# Tuning a nanobody against a ParA family protein

The target is a ParA family protein from Paenibacillus, possibly a single domain of it. Its site is a mostly helical surface, edged by loops, that mixes hydrophobic side chains with polar and charged ones.

Target sequence: MSKTTVITIANQKGGTGKTITAYNLAYALSNEGKKVLLVDFDPQGNLSMCFGIEQPDQLAFSMFNVMNAIMSYEPLPPTEEYIHSHGNIDLIPSNIELSVSEINLRDEMGGEKTLASLLEPMKPNYDYIIIDTNPSLGLLTINALAASDSVLIPVKSAAMVCDRINPTAQNHCKSQKTHQSTYQH

The binder is a 125-residue nanobody, which starts as: EVQLLESGGGLVQPGGSLRLSCAASGRTDSTNAMGWFRQAPGKGREFVATIKWSSGSTYYGDSVKGRFTISRDNSKNTAYLQMNSLRAEDTAVYYCAAMARVTRPDGRTYFKIYWGQGTQVTVSS

In silico complex, binder last:
């Protein structure tokens, strides 16, 4: 019985390398036959756009909706409405609506554990869950850390290219050098 | 079911001030929070500020802390954004947003965000 590994990809300001690292790690793990869940946890939705979601702000269901369902003790939408599949990689997309969640999380007891509560029942279906987090230190970042076994902090070391993505997503995925370091919580 | 009307945008010199208003109408009794976002040319939409409707608690984006103040008047269902010490980087279309609780026909409750049409703010000498 495999234990699911949950990894947050975080970096300092600027967003350089964070999203492309999450993208490339997911594909590397998928190429090794692992089942991967990508969680886009950045309101800018850059990871979602790397997976071909051209207008994330027009999604009917995204990270905003599933987080709010947990906070409101409501059933989640059907998984096919918020999980987007690409081979062995599944994605929960994000958009700007997630940035409003800061207010909701402040007022909720245990709000820092909301993402962990969402992900716990999903773990049996995946070998890895990779969270592409907001670079700020707000409650969204705390949620990502509370859900994670480890944090990967990419540093500039090499350019990466996101072939096979639409042209708009290529601008988000083409990157500067990245050098990665890892530590556990 | 919530409609938002922004006003107060315009042209202002650097260091100047503007006050934006956002009046909510329709089914406003379920409004949980209101806020402001902005979108500069060639950029994604950026969070500016929010205010919790019942308590008045506020939260600000890092780029505007100390310069912008959000407030509300519950009796008018209106949120205000006072923008001081304006800079060229503040030039954007400013969108009002309202988060309201919605009950579906199946009885489920969720939050939905309603958006205004936007008002242009231009900071230019």
């Amino acid at each position: 019985m495999s234990k699911t590994t949950v990894i947050t990809i975080a970096n300092q300001k600027g967003g350089t390398g964070k999203t492309i690292t999450a993208y490339n790690l997911a594909y590397a793990l998928s190429n090794e036959g692992k089942k991967v869940l990508l969680v886009d946890f950045d309101p800018q939705g850059n990871l979602s756009m790397c997976f071909g979601i051209e207008q994330p702000d027009q999604l009917a269901f995204s990270m905003f909706n599933v987080m709010n369902a947990i906070m409101s003790y409501e059933p989640l939408p059907p998984t096919e409405e918020y999980i987007h599949s690409h081979g062995n990689i599944d994605l929960i997309p994000s958009n700007i609506e997630l940035s409003v969640s800061e207010i909701n999380l402040r007022d909720e007891m245990g709000g820092e554990k909301t993402l962990a509560s969402l992900l716990e029942p999903m773990k049996p279906n995946y070998d890895y869950i990779i969270i592409d987090t907001n670079p700020s230190l707000g409650l969204l970042t705390i949620n990502a850390l509370a859900a994670s076994d480890s944090v990967l902090i990419p540093v500039k070391s090499a350019a990466m290219v996101c072939d096979r993505i639409n042209p708009t997503a290529q601008n988000h995925c083409k990157s500067q050098k990245t050098h990665q370091s890892t530590y556990q919580h | 079911e919530v409609q938002l009307l922004e006003s107060g945008g315009g042209l202002v010199q650097p260091g100047g001030s503007l006050r934006l208003s956002c009046a909510a109408s329709g089914r406003t009794d379920s409004t949980n929070a209101m806020g402001w976002f902005r979108q500069a040319p060639g950029k994604g939409r950026e969070f500016v500020a929010t205010i919790k409707w019942s308590s008045g608690s506020t939260y600000y984006g890092d780029s505007v802390k100390g310069r912008f103040t959000i407030s509300r008047d519950n009796s008018k269902n209106t949120a205000y954004l006072q923008m001081n010490s304006l800079r060229a980087e503040d030039t954007a279309v400013y969108y009002c947003a309202a988060m309201a609780r919605v009950t579906r026909p199946d009885g489920r409750t969720y939050f939905k965000i309603y958006w205004g049409q936007g008002t242009q703010v231009t900071v230019s000498s």

All structures and binding outcomes here are computed, and none comes from an assay. Numbering runs sequentially along each chain rather than by an antibody scheme. Each round edits the parent, meaning the best design so far.

At the start, the binder's framework residues F37 and W115 rest on target I96, its CDR2 meets target E102, I103, R106 and D107, and its CDR3 lies over target F64, N68, E97 and V100.

## CDR3 and CDR2 along the helices

How do R104->F and I113->R, both in CDR3, rate as a change to binding? Most likely very harmful, and no reliable pose emerges. In the parent, binder R104 only grazes target F61, while I113 lies against F64, E97 and V100. Arginine might pair with E97, but it also brings a long, charged chain to hydrophobic neighbors. Either edit could be responsible, and neither is kept.

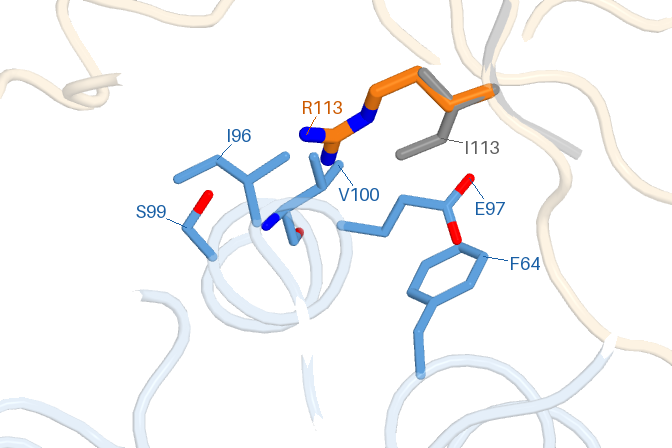
I113->R overlaid on the parent's pose near target F64, E97 and V100, with the old side chain gray, the new one orange and target residues blue. Only one of the repeated predictions is pictured each time, with dashes for its possible hydrogen bonds; the discussion ignores those that don't recur across predictions.

Can I order M99->R with R108->N without worrying about binding? No, predicted binding drops sharply, so the parent stays. In CDR3, M99 covers target F64 and V100, and R108 brushes L76 and P77. The variant has no trustworthy pose. Burying a positive charge at 99 is a plausible cost, though its effect cannot be separated from the edit at 108.

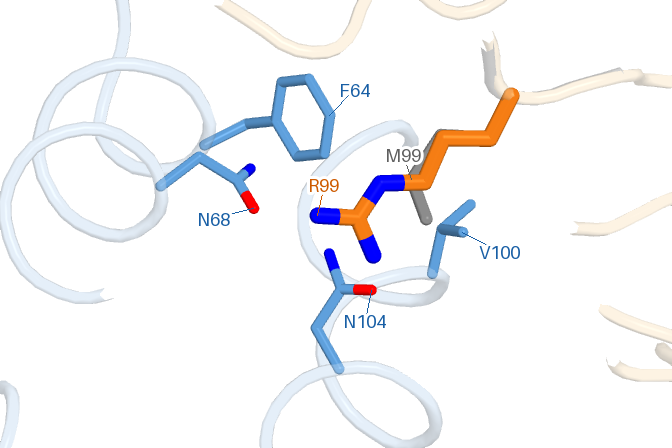
M99->R overlaid on the parent's pose near target F64, V100 and N104.

Is binding diminished in the M99->E variant? No, it is predicted to be about the same. Methionine's packing on target F64 and V100 gives way to a hydrogen bond from glutamate to target N104. The polar contact seems to repay the lost packing and no more. The parent keeps M99.

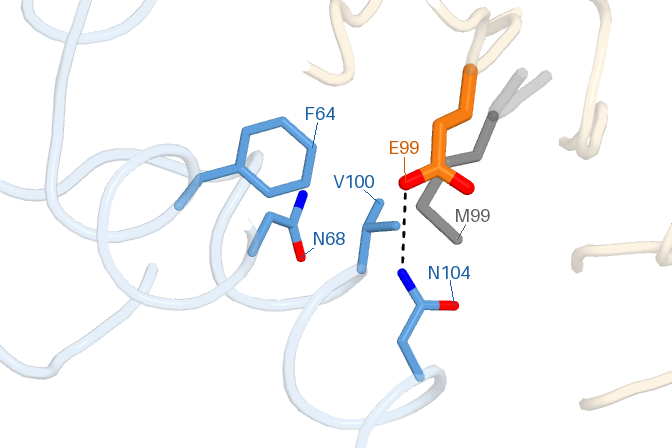
M99->E beside target F64, V100 and N104.

Does I113->S make the binder less effective? No, it is modelled as about equally effective. Serine gives up isoleucine's contact with target F64 and V100, but stays against E97 and hydrogen bonds to it through both side chain and backbone. A small hydroxyl suits a carboxylate neighbor, and the trade appears even. The parent is unchanged.

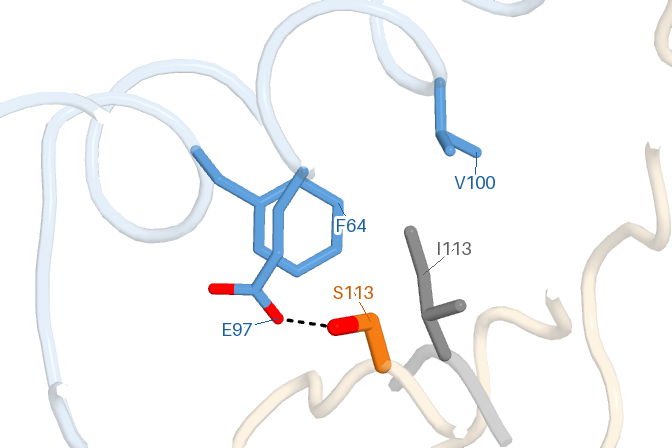
I113->S beside target F64, E97 and V100.

Does the variant with Y59->D and R108->D bind more tightly than the parent? No, far less tightly by prediction, with no dependable pose. Y59 in CDR2 spreads its ring over target E102, I103 and R106, whereas R108 only skims L76 and P77. Aspartate at 59 would remove that surface and put like charge beside E102. This is the likelier culprit, but both edits add negative charge, and both are dropped.

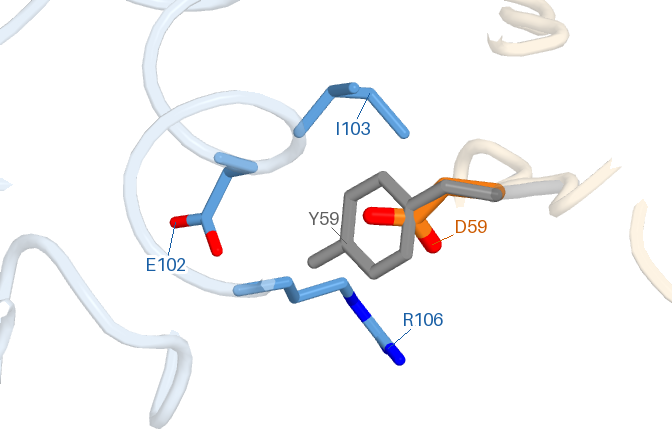
Y59->D overlaid on the parent's pose near target E102, I103 and R106.

## The patch around target V100 and I103

Could A33->V cost the binder some of its grip? No, the predicted grip tightens greatly. Alanine at this CDR1 position makes no steady contact, while valine reaches target V100 and I103. Binder N32 and K52 also gain hydrogen bonds to target N104. The small branched side chain probably fills a hydrophobic gap and helps settle its neighbors. This variant becomes the parent.

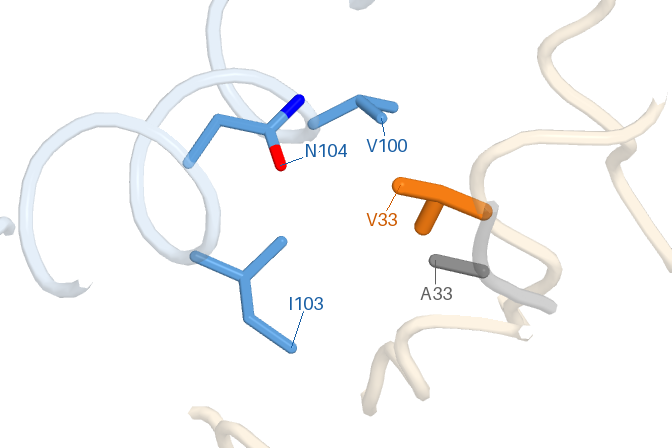
A33->V beside target V100, I103 and N104.

How does T50->M with T109->Q rate? Most likely very harmful to binding. In CDR2, T50 touches target I103, and methionine moves that contact to V100. In CDR3, glutamine loses T109's hydrogen bond to target E74 and hardly meets it.

Binder F47, Y59 and R104 pick up contacts, but V33 loses its packing and N32 its bond to target N104. Methionine may crowd the patch that valine fills, although the edit at 109 could contribute. Neither is kept.

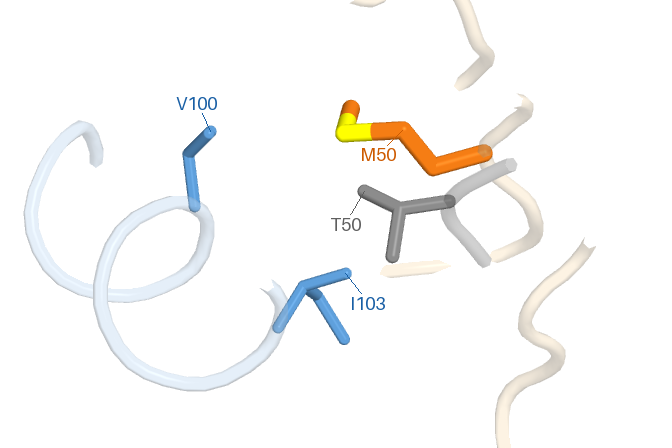
T50->M beside target V100 and I103.

## CDR3 and CDR1, from target E74 to N104

Can I order T109->M without worrying about binding? Yes, predicted binding holds about steady. Threonine's hydrogen bond to target E74 is replaced by methionine lying against the same residue. That bond therefore looks dispensable, at least when another contact takes its place. With no gain, the parent keeps T109.

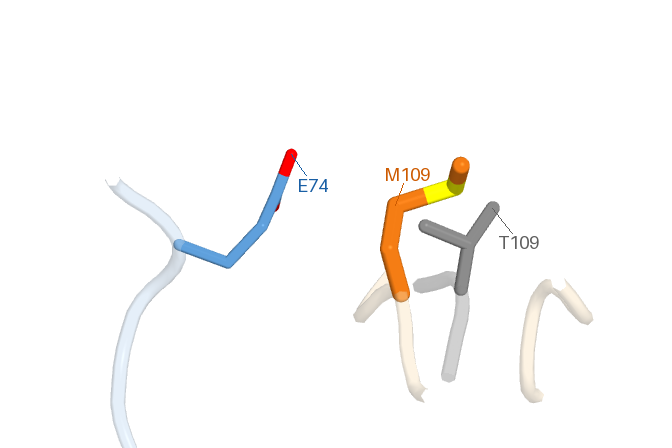
T109->M beside target E74.

Is binding diminished in the F111->L variant? Yes, the prediction is plainly weaker. Like phenylalanine, leucine at this CDR3 position touches target F64 and N68, and its backbone even adds a hydrogen bond to N65. The contacts alone do not explain the loss. Perhaps a broad, flat ring covers this surface better, and F111 stays.

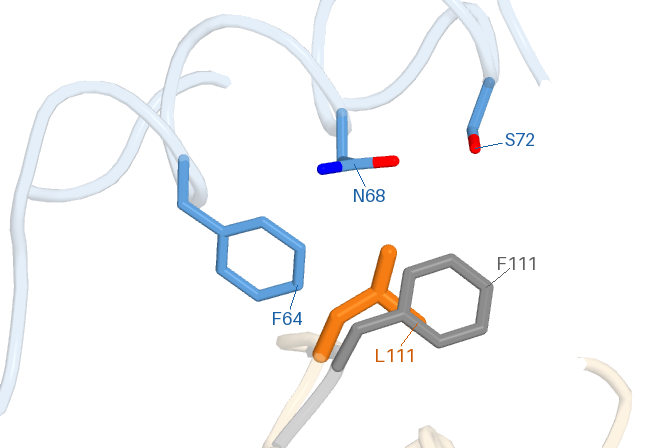
F111->L beside target F64, N68 and S72.

Does M99->E, now on the parent carrying V33, make the binder less effective? No, it is predicted to be more effective. Glutamate again leaves target F64 and hydrogen bonds to N104, but this time retains contact with V100. Elsewhere, binder R108 comes to rest on target P75, and R101 loses a salt bridge with E74.

The parents in the two tests differ only at 33, so valine may position the interface to make better use of glutamate. E99 joins the parent.

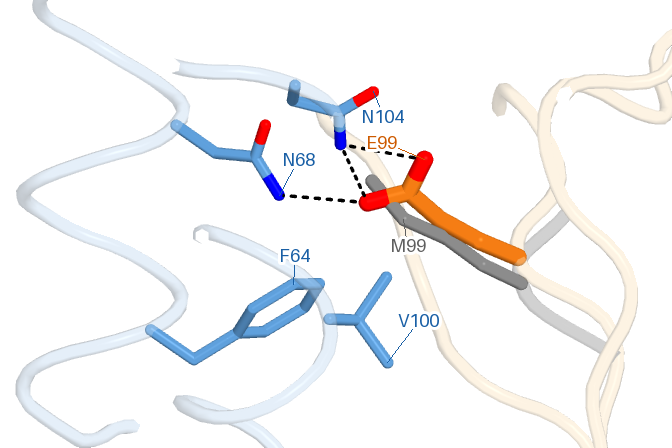
M99->E beside target F64, V100 and N104.

Does the variant with N32->R and E99->W bind more tightly than the parent? No, it is expected to bind far less tightly, and cannot be placed with confidence. N32 in CDR1 and E99 both hydrogen bond to target N104, and E99 also touches V100. Much larger side chains could disrupt those bonds and overfill the space. The blame cannot be divided, and the parent stands.

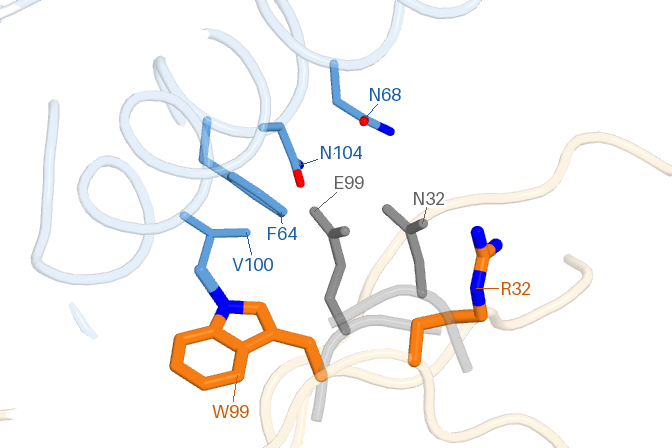
N32->R and E99->W near target F64, V100 and N104.

Could T31->I with I113->S cost the binder some grip? No, the modelled grip tightens. Position 31 in CDR1 makes no steady target contact before or after. Serine at 113 again trades packing on target F64 and V100 for hydrogen bonding to E97.

In CDR2, the T58 backbone gains a hydrogen bond to target R106, and Y59 gains bonds to E102 and the L139 backbone. Meanwhile Y59 stops packing on R106, and V33 and E99 leave V100. This suggests a modest reseating of the binder. Serine alone was neutral on an earlier parent, so neither edit can take the credit. Both are carried forward.

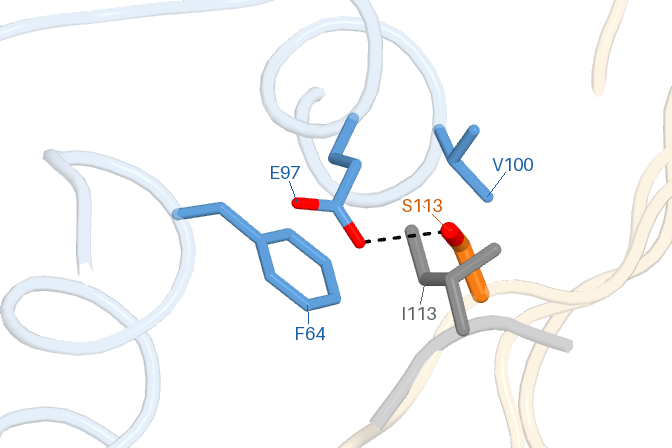
I113->S beside target F64, E97 and V100.

How does E99->Q with F111->S rate? Most likely very harmful to binding, and no convincing pose is found. In the current parent, E99 lies against target F64 and S101 and bonds to N104, while F111 covers N68. Glutamine could still hydrogen bond, but serine removes the whole ring. The earlier loss with leucine casts suspicion on 111, without clearing the loss of charge at 99. Both edits are discarded.

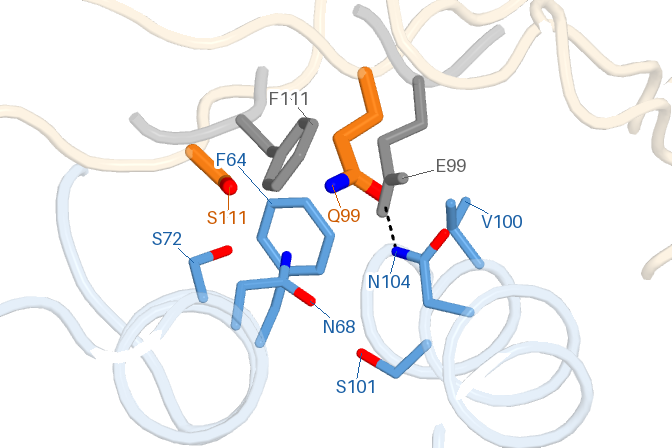
E99->Q and F111->S near target F64, N68, S101 and N104.

## The center of the interface and its flanks

Can I order V33->Y with T109->V without worrying about binding? No, binding likely drops. Valine at 33 touches target I103, whereas tyrosine reaches F64, E97 and V100 and hydrogen bonds to E97. At 109, valine loses the bond to target E74 and merely grazes P75.

The pose shifts: binder F37 moves from target S99 to E97 and R45 meets D57, while K52 and T58 lose their bonds to N104 and R106. The ring may be too large for the original seating, though it is not tested alone. The parent stays.

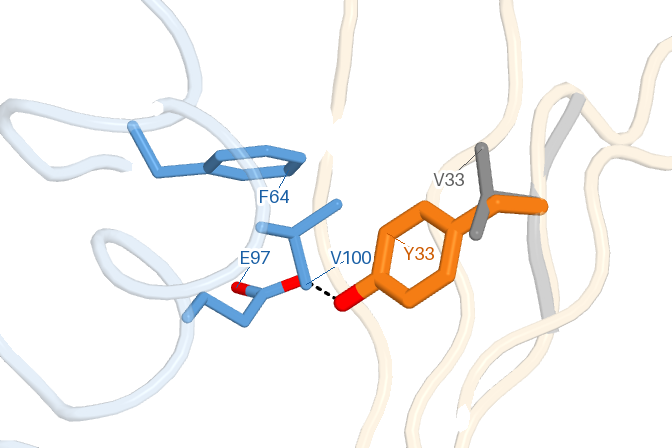
V33->Y near target F64, E97 and V100, with the parent overlaid on the new pose.

Is binding diminished with V33->F and Y110->W? Yes, the predicted loss is large. Phenylalanine leaves target I103 for V100 and N104. In CDR3, Y110 has no steady contact, but tryptophan reaches target F61, P77 and P78.

Again the pose shifts, with the framework moving toward target E97 and D57. Binder F37 loses S99 and V100, and R45 loses its backbone bond to Q44. Both shifted variants have a ring at 33, which suggests that bulk there displaces the binder. Neither edit is kept.

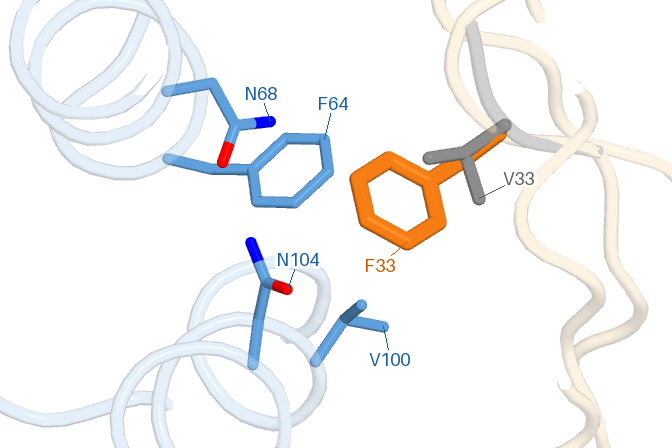
V33->F near target F64, V100 and N104, with the parent overlaid on the new pose.

Does A98->L make the binder less effective? Yes, far less effective by prediction, with no reliable pose. Alanine at the base of CDR3 scarcely reaches target V100, so lost contacts do not account for this. Leucine may instead disturb the nanobody's own packing beneath the loop. A98 stays.

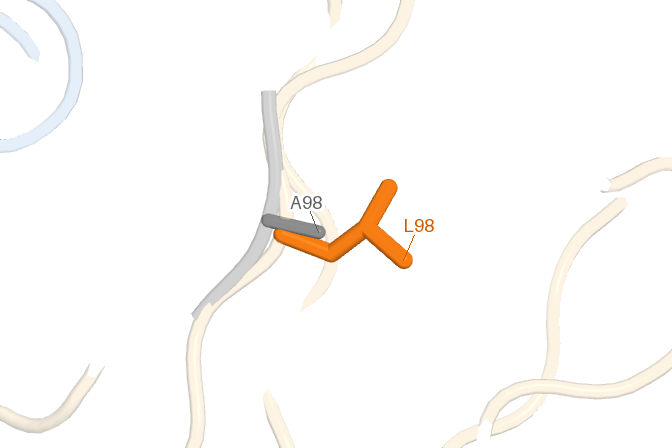
A98->L overlaid on the parent's pose, with no target residue close enough to draw.

Does the S113->P variant bind more tightly than the parent? No, computed binding is far weaker, and its placement is uncertain. Serine touches and hydrogen bonds to target E97. Isoleucine also works here without a hydroxyl, so the likelier problem is that proline restricts the backbone and removes its amide hydrogen. The parent keeps serine.

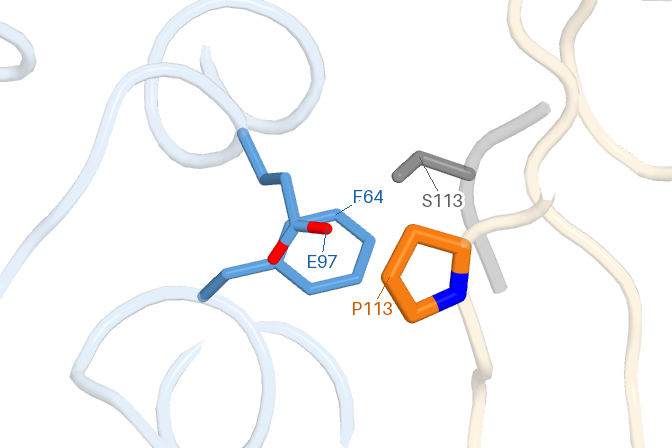
S113->P near target F64 and E97.

Could S57->M cost the binder some grip? Yes, the predicted grip loosens greatly. Serine in CDR2 hydrogen bonds to target R106, while methionine abandons that bond and lies against I103 and D107. Hydrophobic bulk seems a poor exchange at this charged edge, and the edit is dropped.

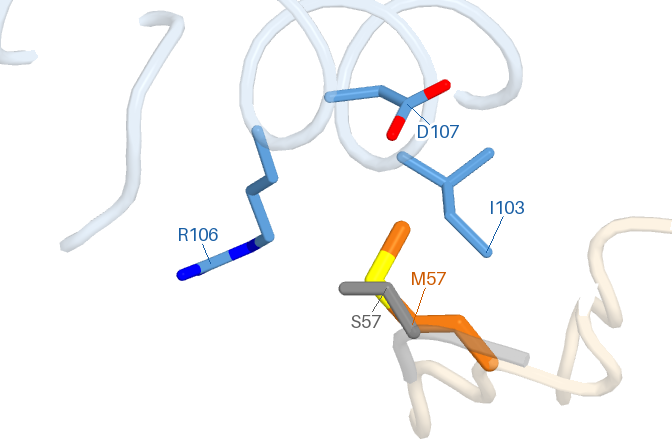
S57->M beside target I103, R106 and D107.

## What the target wants

The best design carries T31->I, A33->V, M99->E and I113->S. It is predicted to bind far better than the start, with a confidently modelled interface.

Final sequence: EVQLLESGGGLVQPGGSLRLSCAASGRTDSINVMGWFRQAPGKGREFVATIKWSSGSTYYGDSVKGRFTISRDNSKNTAYLQMNSLRAEDTAVYYCAAEARVTRPDGRTYFKSYWGQGTQVTVSS

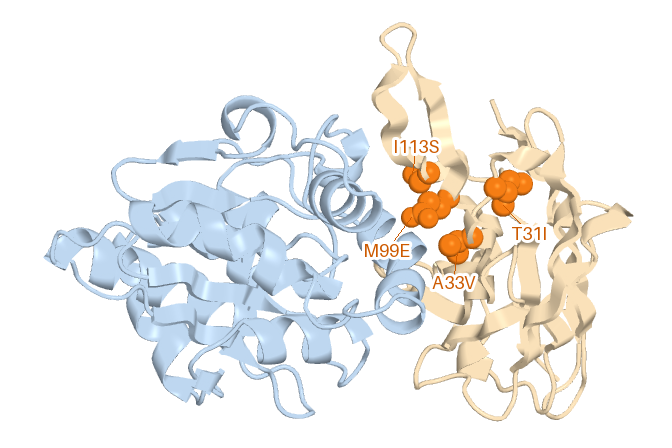
The final complex, with the target pale blue, the binder pale orange and the side chains that differ from the start as orange spheres.

The predictions favor close-fitting cover for the target's hydrophobic I96, V100 and I103, supplied by binder V33, F37, T50 and W115. The clearest gain comes from a small branched side chain at 33.

Around that patch they favor well-placed hydrogen bonds: binder E99 and K52 to target N104, S57 and the T58 backbone to R106, and Y59 to E102 and L139. Binder 111 does best as an aromatic ring over target N68. Binder 113 accepts serine or isoleucine beside target E97, and 109 accepts threonine or methionine beside E74.

The predictions argue against leucine at binder 98 or 111, methionine at 57 and proline at 113. Paired edits also cast doubt on rings at 33, methionine at 50, aspartate at 59, arginine or tryptophan at 99, and arginine at 113. New contacts do not ensure better predicted binding, especially when the binder must move to make them.